The target is a HicB family antitoxin from a type II toxin-antitoxin system in Methylobacteriaceae: MPSDWVYPVELRREGGEIHAYTDSLPEAIASGTTEAEALAEMGHALTAAVRGRIKDGMDLEPPGAAPSGAASHAVPLPARLAAKAAVYAAWKRSGLSKMAFADRIGRGESEVRRILDPDHGTKLDQMEEAAVALGGRLRVTFEEA

The starting design is a 63-residue minibinder: GFLERILEFLEKAAKKVKGDKKIEKALEEVEELIKGDSDDLSKDEKRALALAAIRAYRIANNQ

Structure prediction before any mutation:
């Protein structure tokens, strides 16, 4: 099954505020005065949380399916960060050092650091090469609104 | 709630990195907000607190 970087987000009303949570990434929390605002703020929190885990070398896996019967909202990572997260998670699962990963791609260790850096604008072709070197591939879909 | 979850993460971070002035200050600030029943936080304040929670979680859970 392909992995999907779309978080199941629960909203809770407390007074005049709406708070957003996801069990898959507990440090990502947000608040707003409407559901739309809370979900938008949660998109920012998810981005910051995923970036932070990657910068600190922490474990990161795509979220699991939403719990059956639970009301949740699907909030995707921005596509660029999703590609970074996917390659990072695959690299972590591989157990490869950055040097070993660089050897597989046929590039230097500094280039691997840039590929794994969520703040570096790595070209999509290079992200695809990295995914192939890790035994996977990136799939891109377009969802109609 | 929102502030109480942030406090929980900050408390865990403080136990792991003792003497961190930024964590201690953040703890004091959130405790005062909870005491004051501060439900009129600005959008910027909510964003800052959300980022603080993320940082605290990383400190508490980074090995």
């Amino acid at each position: 099954m392909p992995s999907d970087w779309v978080y199941p987000v629960e909203l809770r009303r407390e007074g005049g505020e709406i708070h957003a949570y996801t069990d898959s990434l507990p440090e990502a929390i947000a608040s707003g005065t409407t559901e739309a605002e809370a979900l938008a703020e949660m998109g920012h929190a998810l981005t910051a949380a995923v970036r932070g885990r990657i910068k600190d070398g922490m474990d990161l896996e795509p979220p699991g399916a939403a719990p059956s019967g639970a009301a949740s909202h699907a909030v995707p990572l921005p596509a660029r960060l999703a590609a970074k997260a996917a390659v990072y998670a695959a690299w972590k699962r591989s157990g490869l050092s950055k040097m070993a990963f660089a050897d597989r791609i046929g590039r230097g260790e500094s280039e691997v650091r840039r590929i794994l850096d969520p703040d570096h604008g790595t070209k999509l072709d290079q992200m695809e090469e990295a995914a192939v070197a890790l035994g996977g591939r990136l799939r891109v879909t377009f969802e109609e609104a | 709630g929102f502030l109480e979850r942030i406090l929980e993460f900050l408390e865990k971070a403080a136990k792991k990195v003792k003497g961190d002035k930024k964590i201690e200050k953040a703890l004091e600030e959130v405790e005062e907000l909870i005491k004051g029943d501060s439900d009129d936080l600005s959008k910027d304040e909510k964003r800052a607190l959300a980022l603080a929670a993320i940082r605290a979680y990383r400190i508490a859970n980074n090995q």

The site centres on target Ile29, with Pro26, Glu27 and the strand residues His19 and Tyr21 nearby. A target helix adds a patch of alanines between acidic Glu41 and Asp56. The binder meets this surface with helices 1 and 3.

All structures and outcomes here are model predictions, not experimental results. Each trial mutates the current lead, the best binder so far.

## Trial 1: K43H and K46N

Problem: In helix 3, Lys43 and Lys46 form salt bridges with target Glu41 and Glu17, respectively. Does binding get worse or better with K43H and K46N?

Solution: Far worse, the model predicts, and it finds no reliable binding pose. Removing two positive charges probably weakens attraction to this acidic surface.

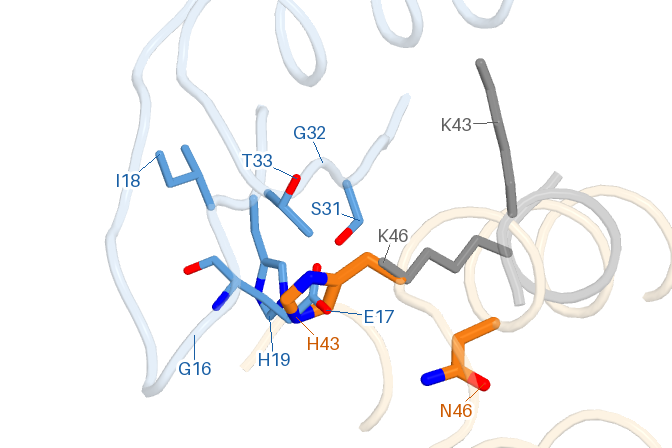
K43H and K46N overlaid on the earlier pose near target Glu17 and Ser31, with old side chains gray, new ones orange and target residues blue. Dashes in these pictures mark polar contacts in a single prediction; some don't hold up in repeat predictions, and the text doesn't count them.

## Trial 2: R5V and A50S

Problem: Arg5 in helix 1 lies against target Tyr21 and Ile29, while Ala50 in helix 3 grazes Ile29. Would R5V with A50S loosen the grip?

Solution: No, the predicted grip tightens, making this the current lead. Val5 keeps the Ile29 contact, Ser50 hydrogen-bonds to that residue's backbone, and Lys46 reaches target Ser31. The new hydrogen bond may help, though neither mutation is tested alone.

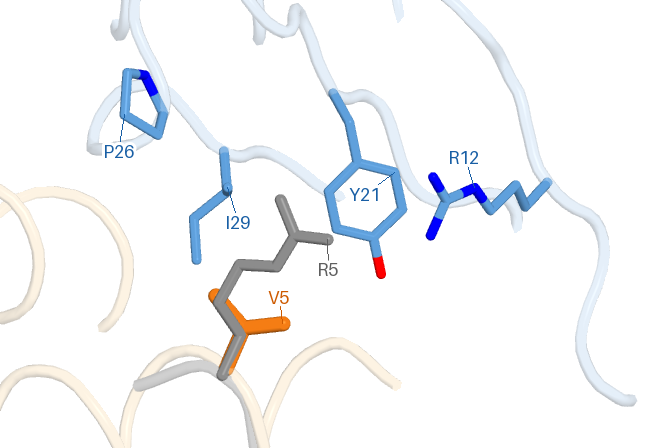
R5V beside target Tyr21 and Ile29.

## Trial 3: F2N and S50L

Problem: Phe2 in helix 1 touches target His19, Ile29, Ala30 and Ser31, and Ser50 bonds to the target backbone. On a budget reserved for improvements, does F2N with S50L qualify?

Solution: It doesn't; computed binding falls sharply, with no dependable pose. Asparagine probably cannot replace the broad ring, and leucine brings bulk without a hydroxyl.

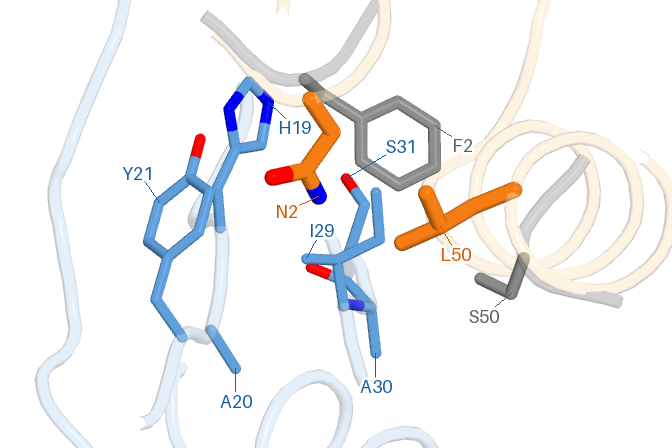
F2N and S50L overlaid on the earlier pose near target His19 and Ile29.

## Trial 4: S50A and Y57W

Problem: Ser50 bonds to target Ile29. Tyr57 in helix 3 touches target Pro26, Glu27 and Met58 and hydrogen-bonds to target Arg53. Would you keep or drop S50A with Y57W?

Solution: Drop it; predicted binding suffers badly, and the binder's placement becomes uncertain. Losing two hydrogen-bonding hydroxyls at once may be too much.

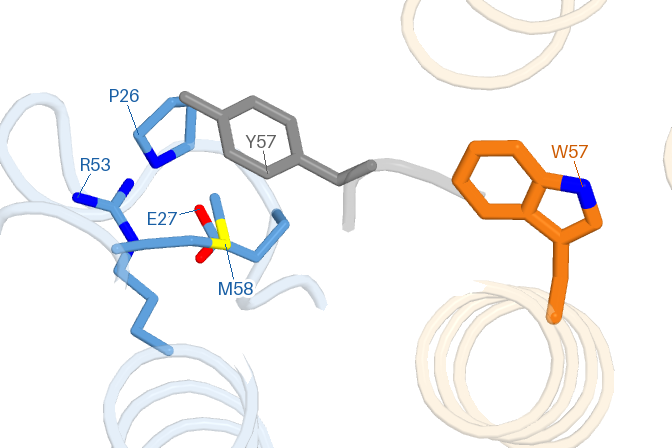
Y57W overlaid on the earlier pose near target Pro26, Glu27 and Arg53.

## Trial 5: F9L and Y57S

Problem: Phe9 in helix 1 and Tyr57 both rest against target Pro26 and Glu27. Is binding better or worse with F9L and Y57S?

Solution: Much worse, by prediction. Leu9 retains only target Pro26, and Ser57 only Glu27. Despite some new contacts elsewhere, the smaller side chains seem to cover this loop poorly.

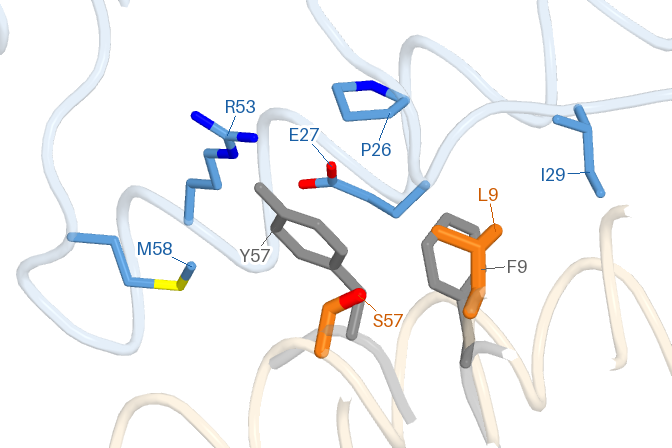
F9L and Y57S around target Pro26 and Glu27.

## Trial 6: R47L and I54A

Problem: In helix 3, Arg47 pairs with target Glu41, and Ile54 nestles against target Glu27, Ala45, Ala48 and Ala49. Would R47L with I54A lose grip?

Solution: Yes, the modelled grip loosens. Leu47 makes no lasting contact, and Ala54 reaches only target Glu27. The lost salt bridge and the uncovered alanine patch could both contribute.

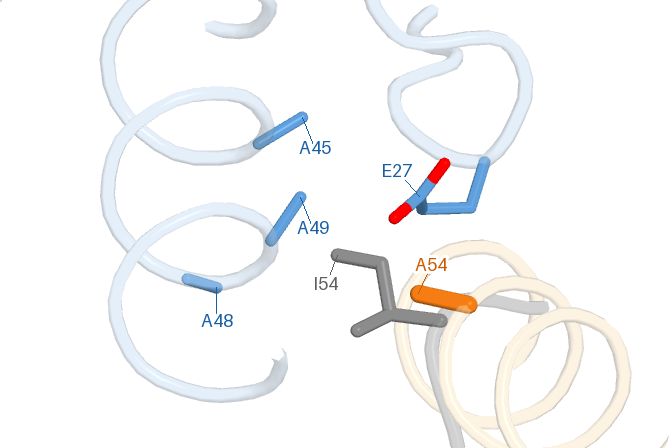
I54A facing target Glu27, Ala45, Ala48 and Ala49.

## Trial 7: F9V and K46L

Problem: Phe9 covers target Pro26 and Glu27, while Lys46 pairs with target Glu17 and touches Ser31. Does F9V with K46L qualify as an improvement?

Solution: It doesn't; predicted binding drops steeply, and no convincing pose emerges. Valine is probably too short to replace the ring, and leucine cannot form a salt bridge.

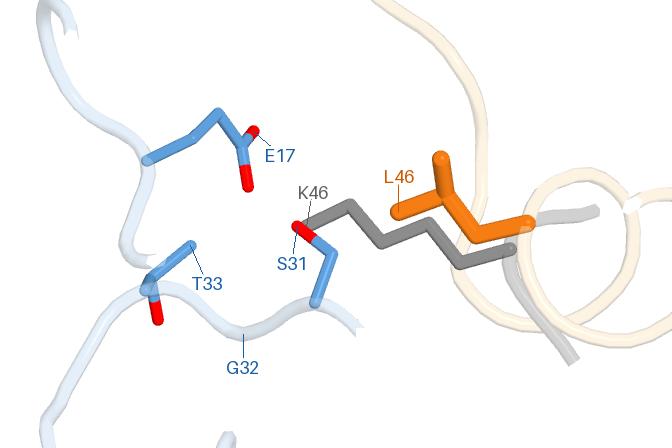
K46L near target Glu17 and Ser31.

## Trial 8: E31K and Y57W

Problem: Binder Glu31 in helix 2 has no stable target contact, while Tyr57 meets target Pro26, Glu27, Arg53 and Met58. Keep or drop E31K with Y57W?

Solution: Keep it as the current lead; predicted binding improves. Trp57 lies against target Pro26, Glu27 and Arg53, and Lys31, still out of contact, may suit the target's negative charge. Tryptophan can evidently fit, which suggests that trial 4 suffered from S50A or from that particular pairing.

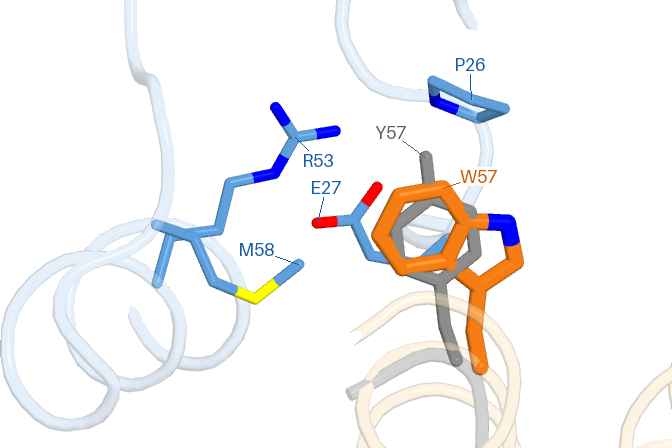
Y57W beside target Pro26, Glu27, Arg53 and Met58.

## Trial 9: W57N and R58E

Problem: Trp57 covers target Pro26, Glu27 and Arg53. Its neighbour Arg58 touches target Gly52 and Met58 and forms a salt bridge with Asp56. Can you tell whether binding gets worse or better with W57N and R58E?

Solution: Far worse in the model, which cannot settle on a pose. Asparagine gives up the aromatic surface, and glutamate probably repels target Asp56.

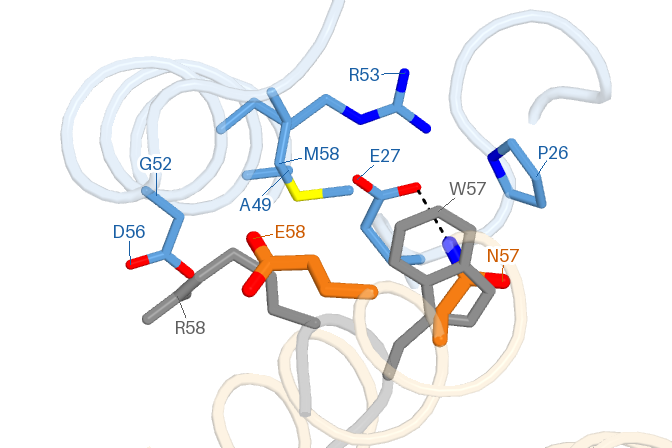
W57N and R58E near target Pro26, Glu27 and Asp56.

## Trial 10: D39L and A53V

Problem: Asp39, in a binder loop, brushes target Glu17, and Ala53 in helix 3 just reaches target Ile29. Would D39L with A53V weaken the hold?

Solution: Yes, the predicted hold weakens. Leu39 only skims the target. Val53 presses against target Ile29, but binder Val5, Phe9 and Trp57 each lose a contact, so its extra bulk may nudge them away.

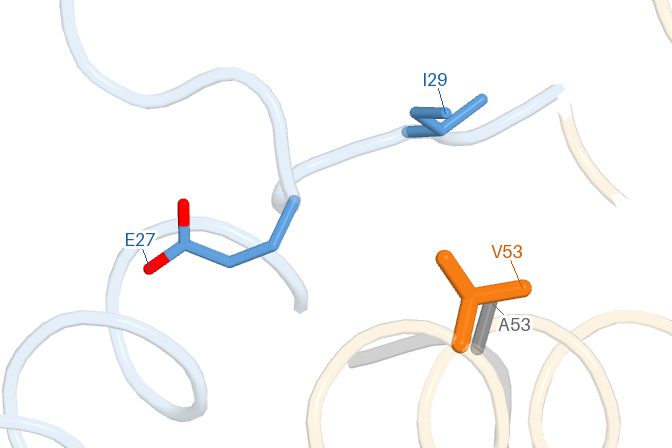
A53V beside target Glu27 and Ile29.

## Trial 11: L7K and R55L

Problem: Neither Leu7 in helix 1 nor Arg55 in helix 3 consistently touches the target. Does L7K with R55L earn a place in the budget?

Solution: It does; computed binding goes up, and this becomes the current lead. Both positions remain off the interface, while Phe2 regains a backbone hydrogen bond with target Tyr21 and Phe9 regains target Pro26. Other contacts are lost, so the cause is unclear.

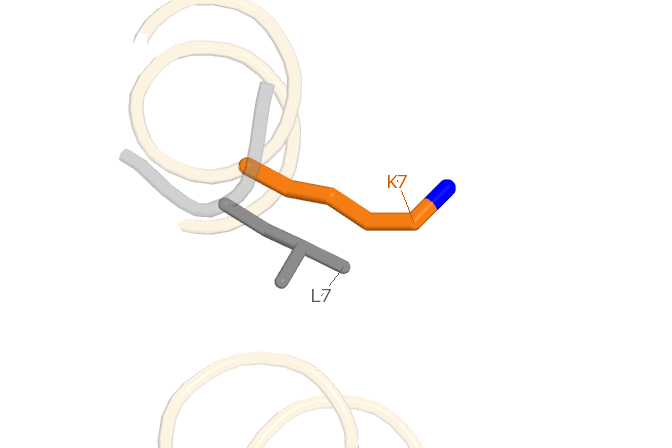
L7K, with no target residue close enough to draw.

## Trial 12: A53Y and R58N

Problem: Ala53 now sits against target Ile29, and Arg58 pairs with target Asp56. Is A53Y with R58N one to keep?

Solution: Drop it; predicted binding suffers greatly, leaving no trustworthy pose. Tyrosine probably crowds a tight space, while asparagine forfeits the salt bridge.

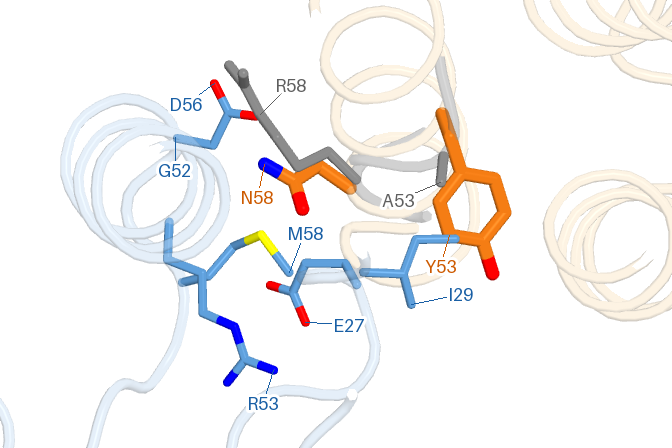
A53Y and R58N near target Ile29 and Asp56.

## Trial 13: G1S and K35D

Problem: The binder's N-terminal Gly1 grazes target Glu14 and Tyr21, and Lys35 in helix 2 has no lasting contact. Is binding better or worse with G1S and K35D?

Solution: Most likely neither; the prediction is about the same, and the current lead stays. Ser1 makes the same glancing contacts, and Asp35 remains off the interface.

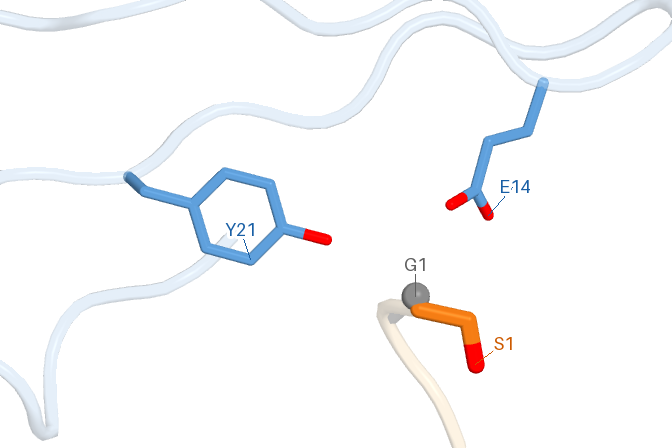
G1S beside target Glu14 and Tyr21.

## Trial 14: I54N and W57E

Problem: Ile54 covers the target's alanine patch, and Trp57 touches target Pro26, Glu27, Arg53 and Met58. Would I54N with W57E lose grip?

Solution: Yes, the modelled grip loosens drastically, with no clear pose. Both mutations put polar groups where hydrophobic bulk sat, and Glu57 may also repel target Glu27.

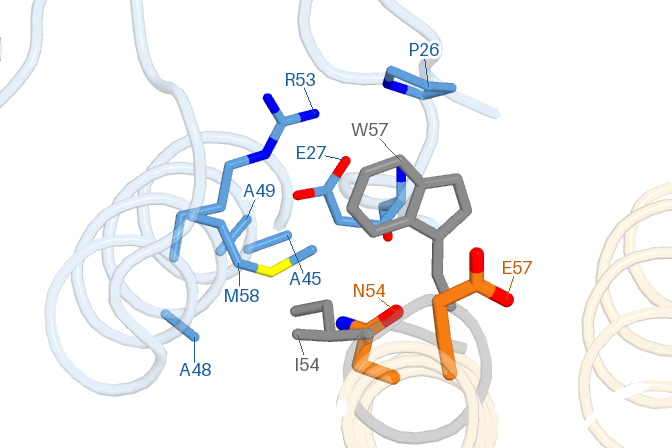
I54N and W57E overlaid on the earlier pose near target Glu27, Ala48 and Ala49.

## Trial 15: F2E and D39E

Problem: Phe2 spans target His19, Ile29, Ala30 and Ser31, while Asp39 skims target Glu17. Does F2E with D39E qualify for the budget?

Solution: It doesn't; expected binding falls a long way. Glu2 hydrogen-bonds to target His19 but loses Ala30 and Ser31, and Glu39 has no stable partner. Binder Ile6 and Ala53 also slip off target Ile29. One hydrogen bond seems a poor trade for the ring.

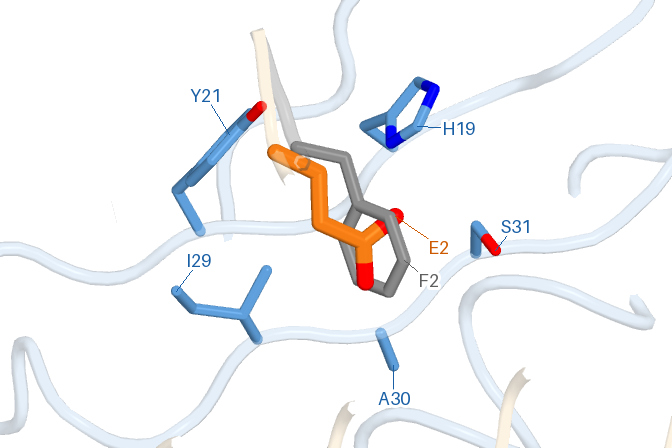
F2E among target His19, Ile29, Ala30 and Ser31.

## Trial 16: E24D and G36E

Problem: Glu24 and Gly36 lie in helix 2, without sustained target contacts. Would you keep or drop E24D with G36E?

Solution: Either way; predicted binding hardly shifts, so the current lead stands. Neither replacement engages the target, which probably explains the tie.

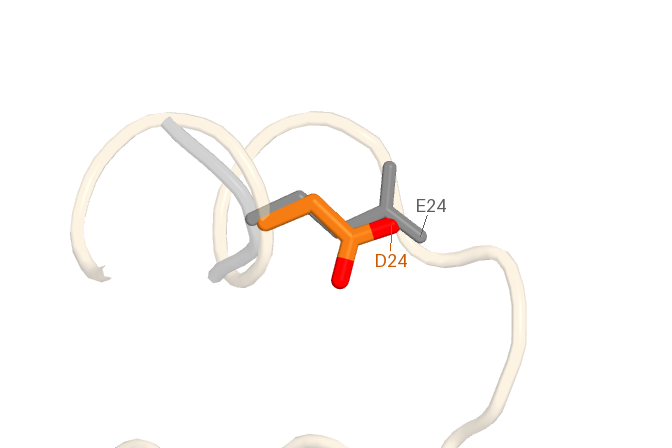
E24D, with no target residue near enough to show.

## Trial 17: G1S and A13Q

Problem: Gly1 lightly touches target Glu14 and Tyr21, and Ala13 in helix 1 is off the interface. Does binding get worse or better with G1S and A13Q?

Solution: Better, the model predicts, and both mutations are kept. Ser1 and Phe2 gain backbone hydrogen bonds with target Glu14 and Glu17, respectively, although Phe2 loses its bond with target Tyr21 and Lys46 loses its salt bridge. Gln13 makes no steady contact. Since G1S brought no gain alongside K35D, its partner may matter, perhaps by shifting helix 1.

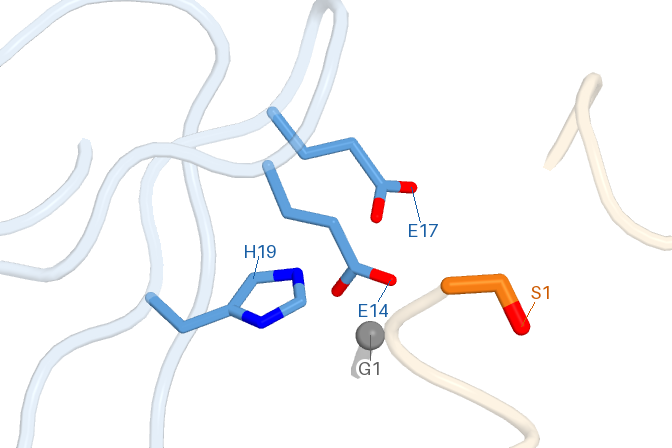
G1S near target Glu14, Glu17 and His19, with the old binder overlaid on the new pose.

## The resulting design

The best design carries G1S, R5V, L7K, A13Q, E31K, A50S, R55L and Y57W, and is predicted to bind far better than the start: SFLEVIKEFLEKQAKKVKGDKKIEKALEEVKELIKGDSDDLSKDEKRALSLAAILAWRIANNQ

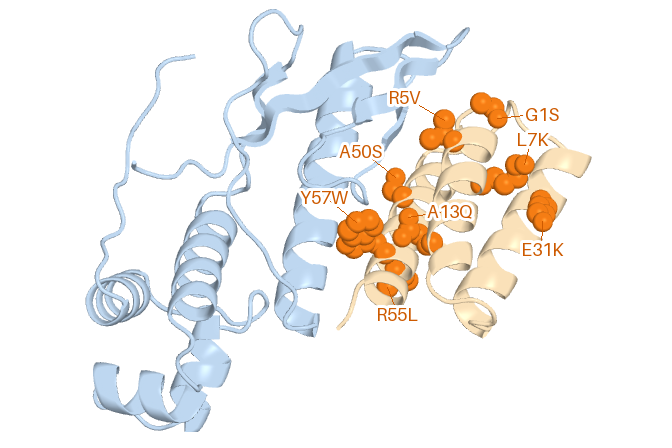
The final complex, with the target pale blue, the binder pale orange and side chains that differ from the start as orange spheres.

## What this target wants

The predictions favor hydrophobic cover from helices 1 and 3, though paired mutations make individual credit uncertain. That means aromatic Phe2 over target His19 and Ile29 to Ser31, aromatic Phe9 and Trp57 around target Pro26 and Glu27, and branched Ile54 on the alanine patch. Val5 and Ile6 fill in against target Tyr21 and Ile29.

Near target Ile29, they favor small side chains: Ser50 to hydrogen-bond with the backbone, and alanine at binder position 53. At the edges, positive Arg47 and Arg58 pair with target Glu41 and Asp56, while the binder's first two residues add backbone hydrogen bonds.

The predictions argue against shrinking the aromatics or Ile54, making them polar, crowding binder positions 50 and 53, and stripping away the positive charges that face the target's acids.